# Refining an antibody against MT0529

The target is MT0529, an uncharacterized protein from Mycobacterium tuberculosis. The binder, an antibody Fv, covers its N-terminus, exposed strands and neighbouring helices.

Target sequence: MSRPQVELLTRAGCAICVRVAEQLAELSSELGFDMMTIDVDVAASTGNPGLRAEFGDRLPVVLLDGREHSYWEVDEHRLRADIARSTFGSPPDKRLP

Starting design: VH: QVQLQESGPGLVKPSETLSLTCTVSGFSVGSYSWHWVRQAPGKGLEWLGVIFVGGRTDYNTPFTSRLTISVDTSKNQFSLKLSSVTAADTAVYYCARTEGIGLAHWGQGTLVTVSS VL: EIVLTQSPDFQSVTPKEKVTITCRASQSVLRFLHWYQQKPDQSPKLLIKHISTLLSGIPSRFSGSGSGTDFTLTINSLEAEDAATYYCQQSLIVPLTFGQGTKLEIK

In silico complex, binder last:
Amino acid sequence: MSRPQVELLTRAGCAICVRVAEQLAELSSELGFDMMTIDVDVAASTGNPGLRAEFGDRLPVVLLDGREHSYWEVDEHRLRADIARSTFGSPPDKRLP
Amino acid sequence: QVQLQESGPGLVKPSETLSLTCTVSGFSVGSYSWHWVRQAPGKGLEWLGVIFVGGRTDYNTPFTSRLTISVDTSKNQFSLKLSSVTAADTAVYYCARTEGIGLAHWGQGTLVTVSS
Amino acid sequence: EIVLTQSPDFQSVTPKEKVTITCRASQSVLRFLHWYQQKPDQSPKLLIKHISTLLSGIPSRFSGSGSGTDFTLTINSLEAEDAATYYCQQSLIVPLTFGQGTKLEIK
């Protein structure tokens, strides 16, 4: 079975992004998914502005297999379920700043 | 066991395009993110770029105008094209895959020499 | 871009000695710091991920430590086969970056 691919979209100076990155790194070890973080401003400056254009107003954003899974937080229960089934959906409304 | 294999011409003329392919075994190329890394003779490792699931790419700053990374799902391969090469592009080129948060899988590397 | 600076660039070592290699990041990379070993004419090999987690098959004489901007790779009792170049690498922010490398040679 292929390993699920998680991408975390971030911005410099974002404290929530830091916390989510650490949470995802721990979950990656536990659940066996791959992850990378992408700074949307750096990506735009290097020729890839689409991430900032689409997601820049709600960072951090978690992508699972290229599709938006959650924003502002990790939807941990749904992520665990989706990793187990290799399925996922839109992020739930769990805005807890 | 090796699951990644680089291939392509070992000699490329200046100003031409360097083209390499990484053949992937045992995994679907469309299901992972894939990296290219190079190493000039006697020098350190230089990350070139990545292609993510869904086809989006990020390139290292010096290469944004010259580098294209792409995926061919029908052949289970991903590739690198680097245009307008000079002698400074002479290097061993590696394809690699992330596992967890590190680059755990590497091809054997292929030397590309840029020379007349 | 995050610059990683390793120290030393080169070290000539005697077997059984303890070896310490440091890596300093130009800004915090949190815990997204990894170490690679590369022997002559071979591909890099991921040795330690996430600061301190040894990959399967890596001898326990290797260890990693640090946080934030300052990281250390330690080889507690060097063996002859450990002669190689060692690289740190950060994966927090694209572009991914490597340190310049530390070459270990056997005396």
């Amino acid at each position: 079975m292929s390993r699920p691919q998680v991408e975390l979209l971030t911005r410099a100076g974002c404290a929530i992004c830091v916390r989510v990155a650490e949470q995802l790194a721990e979950l990656s070890s536990e659940l066996g998914f791959d992850m990378m973080t992408i700074d949307v401003d750096v990506a735009a400056s290097t020729g890839n502005p689409g991430l900032r254009a689409e997601f820049g107003d709600r960072l951090p954003v978690v992508l699972l297999d290229g599709r938006e899974h959650s924003y502002w937080e990790v939807d941990e229960h749904r992520l665990r379920a989706d990793i187990a089934r290799s399925t996922f959906g839109s992020p739930p409304d769990k805005r807890l700043p | 066991q090796v699951q990644l294999q680089e291939s392509g011409p070992g000699l490329v003329k200046p100003s031409e395009t360097l083209s390499l392919t990484c053949t992937v075994s045992g995994f679907s190329v469309g299901s992972y993110s894939w990296h290219w890394v190079r190493q000039a003779p006697g020098k350190g490792l230089e990350w070139l770029g990545v292609i993510f699931v869904g086809g989006r790419t990020d390139y290292n700053t010096p290469f944004t105008s010259r580098l294209t990374i792409s995926v061919d799902t029908s052949k289970n391969q991903f590739s690198l094209k680097l245009s307008s090469v000079t002698a400074a592009d002479t290097a061993v080129y590696y394809c690699a895959r992330t596992e967890g948060i590190g680059l755990a899988h590497w091809g054997q590397g292929t030397l590309v020499t840029v020379s007349s | 871009e995050i610059v990683l600076t390793q120290s030393p660039d080169f070290q000539s070592v005697t077997p059984k000695e303890k070896v310490t290699i440091t890596c300093r990041a130009s800004q915090s990379v949190l815990r997204f710091l990894h170490w690679y070993q590369q022997k002559p004419d071979q591909s890099p090999k991921l040795l330690i991920k996430h600061i301190s987690t040894l990959l399967s098959g890596i001898p326990s004489r290797f260890s990693g430590s640090g946080s934030g901007t300052d990281f250390t790779l330690t080889i507690n009792s060097l063996e002859a086969e450990d002669a190689a170049t060692y690289y740190c690498q950060q994966s927090l922010i694209v572009p991914l970056t490597f340190g310049q490398g530390t070459k270990l040679e056997i005396k």

All structures and effects on binding are computed, with no experiment behind them. Numbering runs sequentially along each chain. Binder residues are marked heavy or light, and all others belong to the target. Each variant is made from, and compared with, the parent: the best design so far.

## 1. Heavy Arg56Ile + heavy Glu99Gln

Heavy Arg56 forms a salt bridge with Glu7 and rests against Asn48 and Leu51, while heavy Glu99 touches Arg3. Following these replacements, the complex is predicted to be less stable, so the parent stays.

Both new residues keep the packing, but isoleucine cannot form the salt bridge. Losing either charge could be responsible.

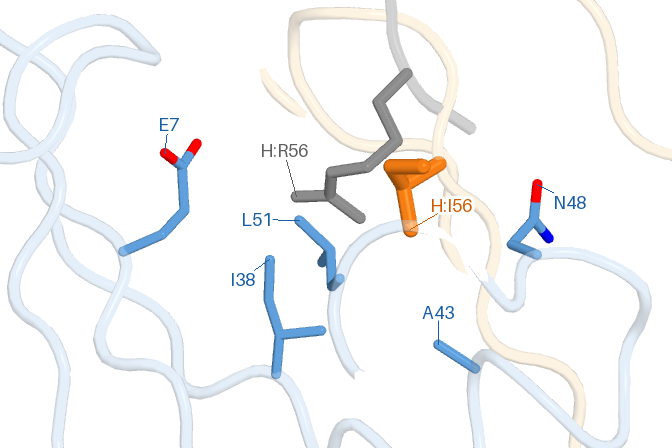
Heavy Arg56Ile near target Glu7, Asn48 and Leu51, with the old side chain gray, the new one orange and target residues blue. Here and below, any dashes link polar atoms that lie close in one sampled model; the text goes by what most predictions agree on, which may be fewer bonds.

## 2. Heavy Thr98Tyr + light Val94Leu

Heavy Thr98 grazes Asp34, Met35 and Met36; light Val94 grazes Met36, Thr37 and Val42. The pair produces equivalent predicted binding and is not kept.

The tyrosine lies against both methionines and hydrogen-bonds to the Met35 backbone, while the leucine reaches Met36. Contacts lost at Ser2, Arg3 and Glu7 may offset these gains.

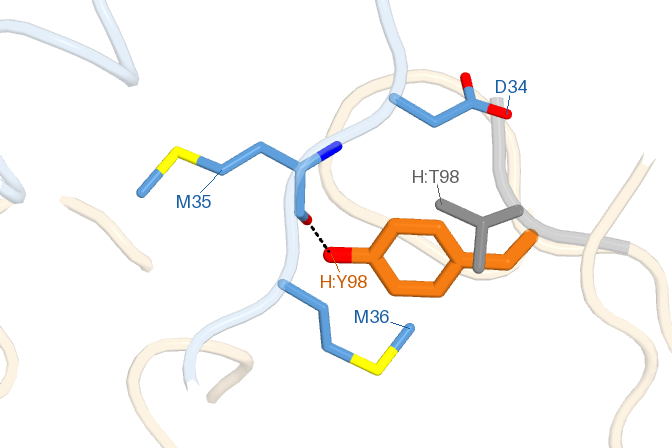
Heavy Thr98Tyr beside target Asp34, Met35 and Met36.

## 3. Heavy Thr98Tyr + light Leu30Val

The same tyrosine now accompanies a shortening of light Leu30, which touches Val18. Predicted affinity is about that of the parent, which stays.

Valine still reaches Val18, and the tyrosine repeats its contacts. Filling space beside the methionines apparently brings little net benefit.

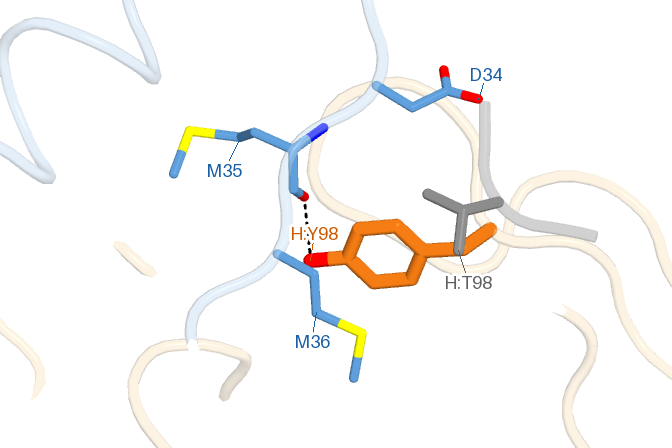
Heavy Thr98Tyr with target residues Asp34 through Met36.

## 4. Heavy Thr98Tyr + light Val94Leu + light Leu96Ser

This repeats variant 2 and also replaces light Leu96, which rests on Met36. The modelled complex is less stable, and the variant is dropped.

Serine makes no lasting contact, and heavy His35 also loses Met36. Comparison with variant 2 singles out light Leu96Ser, probably because a small polar group leaves the methionine poorly covered.

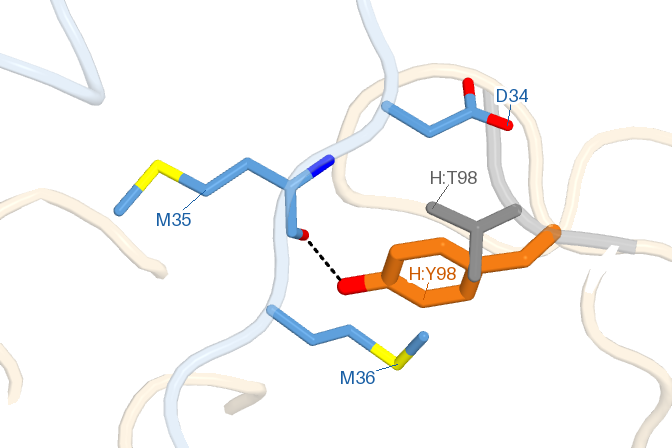
Target Asp34, Met35 and Met36 around heavy Thr98Tyr.

## 5. Heavy Tyr32Met + heavy Gly100Lys + light Ser91His

Heavy Tyr32 contacts Ser2 and Arg3, the heavy Gly100 backbone hydrogen-bonds to Asp34 and Met35, and light Ser91 brushes Thr37. The replacements give equivalent predicted binding, leaving the parent in place.

Methionine shifts to Gln5, and histidine meets Met36. Lysine bonds to the Ser29 backbone and preserves glycine's bonds, which need no side chain. Packing lost at Arg3 and Met35 may cancel the additions.

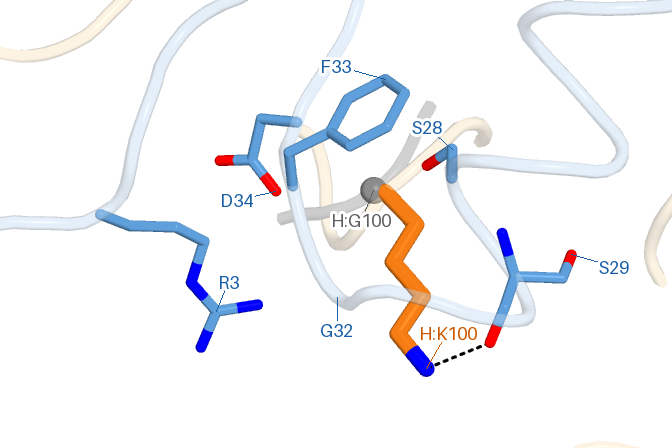
Heavy Gly100Lys near target Ser28, Ser29 and Asp34.

## 6. Heavy Tyr32His + heavy Gly54Asn + light Ile51Thr

Heavy Tyr32 lies against Ser2 and Arg3, bonding to the latter's backbone; heavy Gly54 and light Ile51 have no steady target partners. Predicted affinity improves, and this variant becomes the parent.

Histidine keeps the hydrogen bond and touches Ser2 and Gln5, while heavy Phe27 gains Met1 and Ser2. Asparagine only grazes Gly66, and threonine stays out of contact. The smaller ring may let the target's N-terminus settle closer, but no replacement is tested alone.

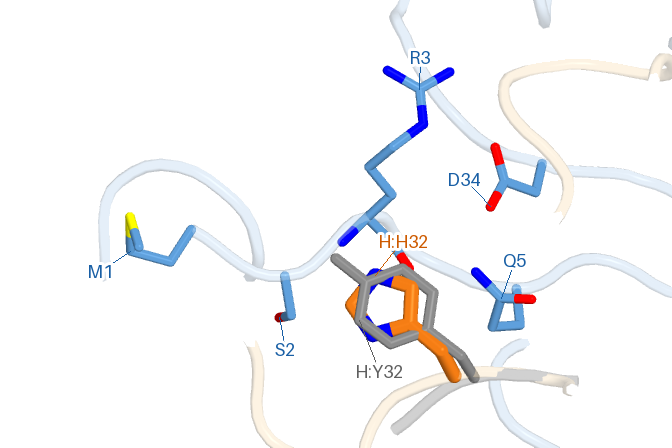
Heavy Tyr32His among target Met1, Ser2, Arg3 and Gln5.

## 7. Heavy Asp58Leu + light Val94Leu

Heavy Asp58 hydrogen-bonds to Asn48, and light Val94 scarcely reaches Met36. With both replaced, the computed complex is more stable, and both leucines are carried forward.

Heavy Leu58 nestles against Ile38, Ala43 and Asn48, and light Leu94 meets Met36. Added nonpolar packing plausibly outweighs the loss of the hydrogen bond and of heavy Arg56's salt bridge to Glu7, which therefore seems dispensable here.

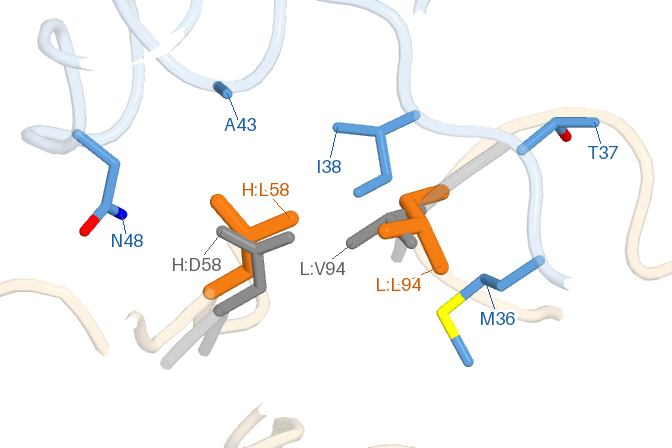
Heavy Asp58Leu + light Val94Leu near target Met36, Ile38, Ala43 and Asn48.

## 8. Heavy Ser31Asn + heavy Ile101Trp

Heavy Ser31 skims Arg3 and Gln5, while heavy Ile101 sits on Met35. This pair produces looser predicted binding and is set aside.

The asparagine's backbone bonds to Ser2. Tryptophan contacts Ser28 and Ser29 instead of Met35, and heavy Phe52 loses Met36. New hydrogen bonds seem a poor exchange for methionine packing.

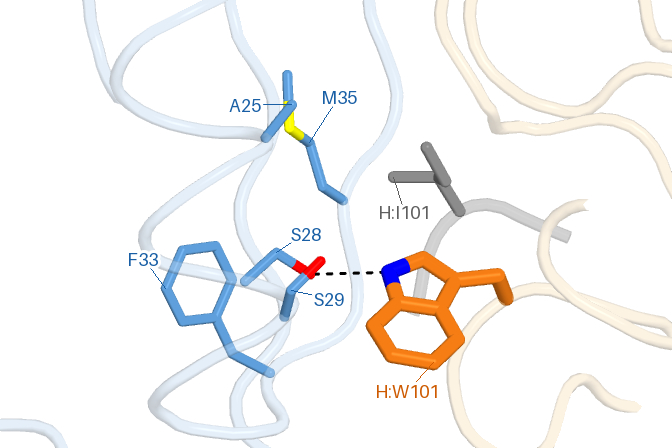
Heavy Ile101Trp near target Ser28, Ser29 and Met35.

## 9. Heavy Phe52Leu + heavy Leu58Ile + light Ile93Val

Heavy Phe52 spans Glu7, Met36 and Ile38; heavy Leu58 touches Ile38, Ala43 and Asn48; light Ile93 brushes Thr37. Expected affinity hardly changes, so the parent stays.

Leucine retains only Ile38, isoleucine keeps Ile38 and Ala43, and valine loses touch. Preserved hydrophobic character and new hydrogen bonds to Gly66 and Asn48 may explain the tolerance.

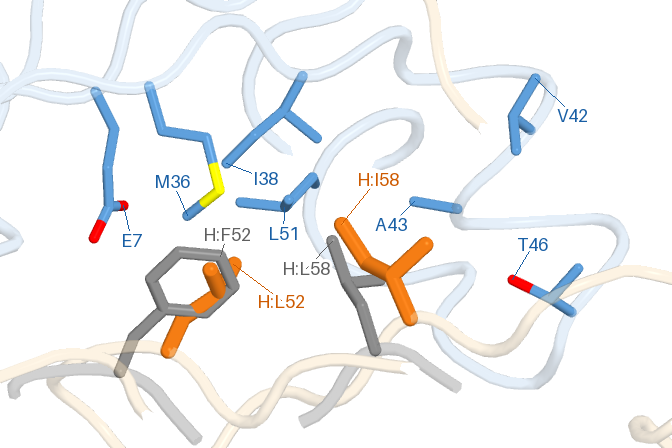
Heavy Phe52Leu + heavy Leu58Ile near target Met36, Ile38 and Ala43.

## 10. Heavy Thr57Tyr + heavy Arg97Tyr + light Leu92Asn

Heavy Thr57 grazes Asn48, heavy Arg97 lies near the like-charged Arg3, and the light Leu92 backbone bonds to Thr37. After these replacements, the predicted complex is less stable, and none is kept.

Heavy Tyr57 bonds to Asn48 through its backbone, heavy Tyr97 finds no partner, and light Asn92 loses the Thr37 bond. Any relief of repulsion seems outweighed, though the cause is not isolated.

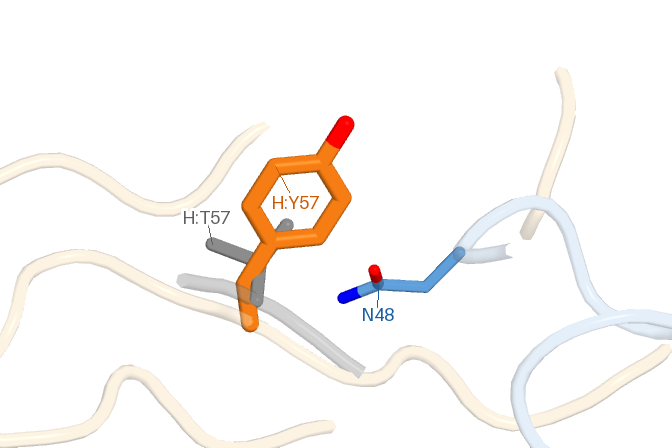
Heavy Thr57Tyr beside target Asn48.

## 11. Heavy Leu58Ile + light Arg31Ser

Heavy Leu58 contacts Ile38, Ala43 and Asn48, while light Arg31 only skims Glu22 in this parent. The pair gives equivalent modelled binding and is not adopted.

Isoleucine again holds Ile38 and Ala43, suggesting that either branched hydrocarbon suits this patch. The serine's backbone bonds to Glu22.

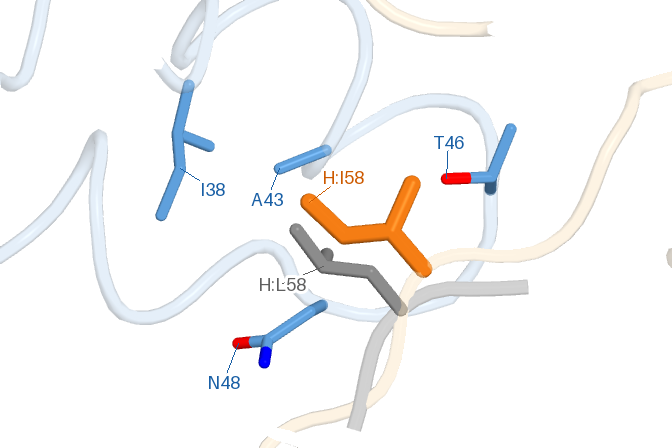
Heavy Leu58Ile near target Ile38, Ala43 and Asn48.

## 12. Heavy Ser31Asp + heavy His35Arg

Heavy Ser31 lightly touches Arg3 and Gln5, and heavy His35 presses against Met36. Predicted affinity declines, so the parent stays.

Aspartate reaches Ser2, but arginine scarcely meets Met36. A long, charged side chain probably suits that nonpolar surface poorly, although the aspartate may share the blame.

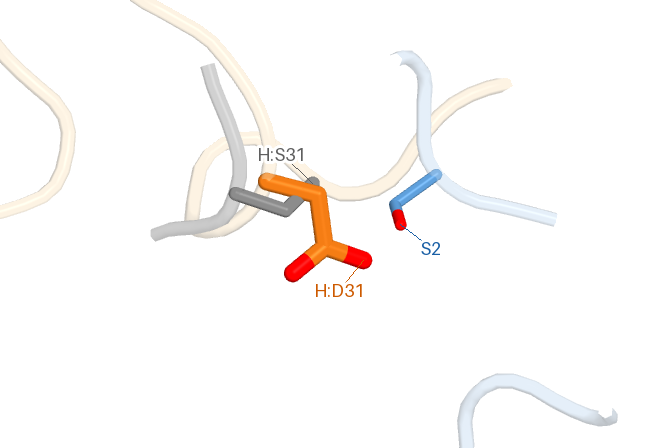
Heavy Ser31Asp beside target Ser2.

## 13. Heavy His32Ser + heavy Leu58Arg

Heavy His32 rests against Ser2 and Gln5, and heavy Leu58 covers Ile38, Ala43 and Asn48. Following these replacements, the modelled complex is far less stable, and both are discarded.

Serine only brushes Gln5 and Asp34; arginine keeps Ala43 and Asn48 but loses Ile38. The large decline may reflect removing a ring at one patch while adding charge to another, largely nonpolar one.

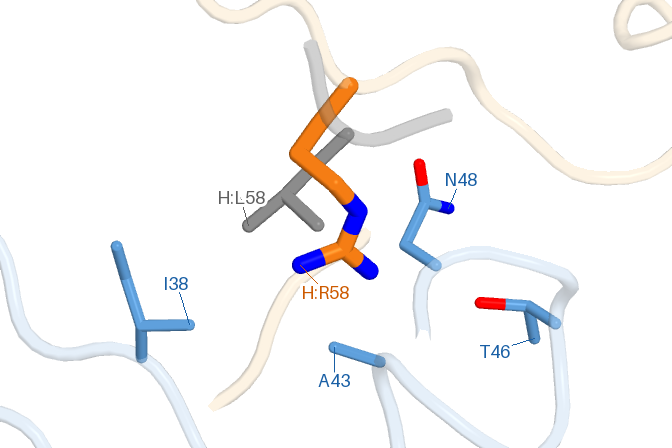
Heavy Leu58Arg near target Ile38, Ala43 and Asn48.

## 14. Heavy Gly102Ala + light Leu30Val

Heavy Gly102 has no steady target contact, while light Leu30 touches Val18 and Glu22. The pair produces slightly tighter predicted binding and becomes the parent.

Alanine also stays clear of the target, and valine keeps only Glu22. Elsewhere, packing grows at Ala25 and Glu22 but shrinks at Gln5 and Ile38. The contacts do not clearly explain the small gain.

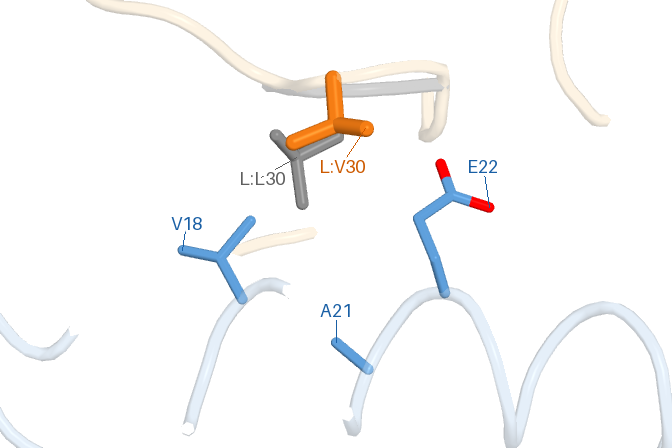
Light Leu30Val near target Val18, Ala21 and Glu22.

## 15. Heavy His32Tyr + light Val30Leu

Both replacements restore starting residues. Heavy His32 contacts Ser2 and the Arg3 backbone, and light Val30 touches Glu22. Computed affinity stays level with the parent, which is retained.

Tyrosine keeps the backbone bond, and leucine regains Val18. This suggests that the earlier gains need not have come from these two positions.

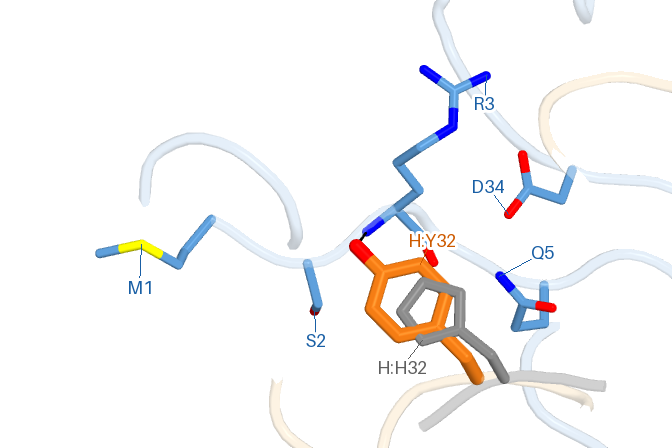
Heavy His32Tyr near target Ser2, Arg3 and Gln5.

## 16. Heavy His32Tyr + heavy Thr98Phe + light Arg31Met

Heavy His32 meets Ser2 and Arg3, heavy Thr98 grazes Asp34 through Met36, and light Arg31 now forms salt bridges with Glu22 and Glu26. With all three replaced, the complex is predicted to be less stable, so the parent stays.

Tyrosine preserves the histidine's contacts and phenylalanine meets Met36, but methionine finds no partner. The lost salt bridges are a plausible cause; serine was tolerated there in variant 11, but that parent lacked them.

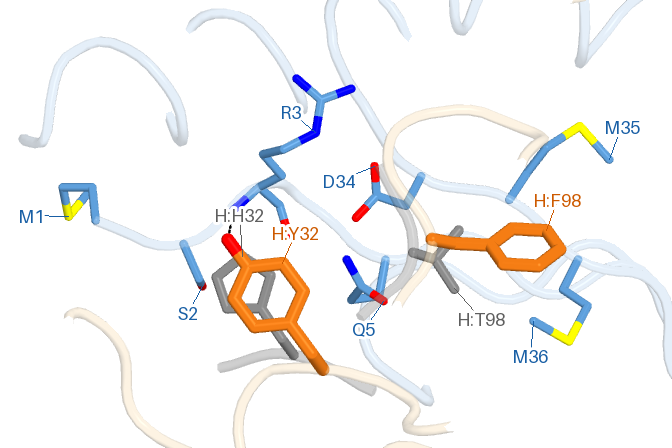
Heavy His32Tyr + heavy Thr98Phe near target Ser2, Arg3 and Met36.

## What this target wants

Variant 14 is the best design, with predicted binding far better than the start. It carries heavy Tyr32His + Gly54Asn + Asp58Leu + Gly102Ala and light Leu30Val + Ile51Thr + Val94Leu.

Final design: VH: QVQLQESGPGLVKPSETLSLTCTVSGFSVGSHSWHWVRQAPGKGLEWLGVIFVNGRTLYNTPFTSRLTISVDTSKNQFSLKLSSVTAADTAVYYCARTEGIALAHWGQGTLVTVSS VL: EIVLTQSPDFQSVTPKEKVTITCRASQSVVRFLHWYQQKPDQSPKLLIKHTSTLLSGIPSRFSGSGSGTDFTLTINSLEAEDAATYYCQQSLILPLTFGQGTKLEIK

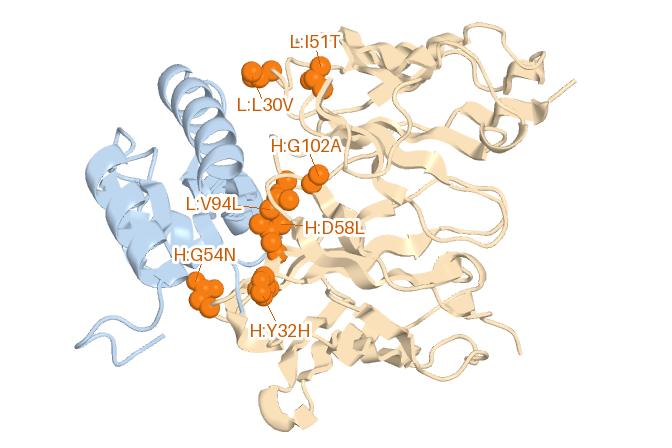
The final complex, with the target pale blue, the binder pale orange and side chains that differ from the start as orange spheres.

The predictions favor close packing over the target's nonpolar surface: heavy His35 and light Leu96 near Met36, heavy Ile101 on Met35, phenylalanine or leucine at heavy 52, and leucine or isoleucine at heavy 58, near Ile38 and Ala43. Around this core, they favor backbone hydrogen bonds from heavy 100, a hydrogen-bonding ring at heavy 32, and probably a positive charge at light 31 when it can reach Glu22 and Glu26.

They disfavor serine at light 96. Arginine at heavy 35 or 58, serine at heavy 32 and tryptophan at heavy 101 also look best avoided, though each appears only alongside another replacement. Extra contacts alone, as with aromatic rings at heavy 98, do not ensure tighter predicted binding.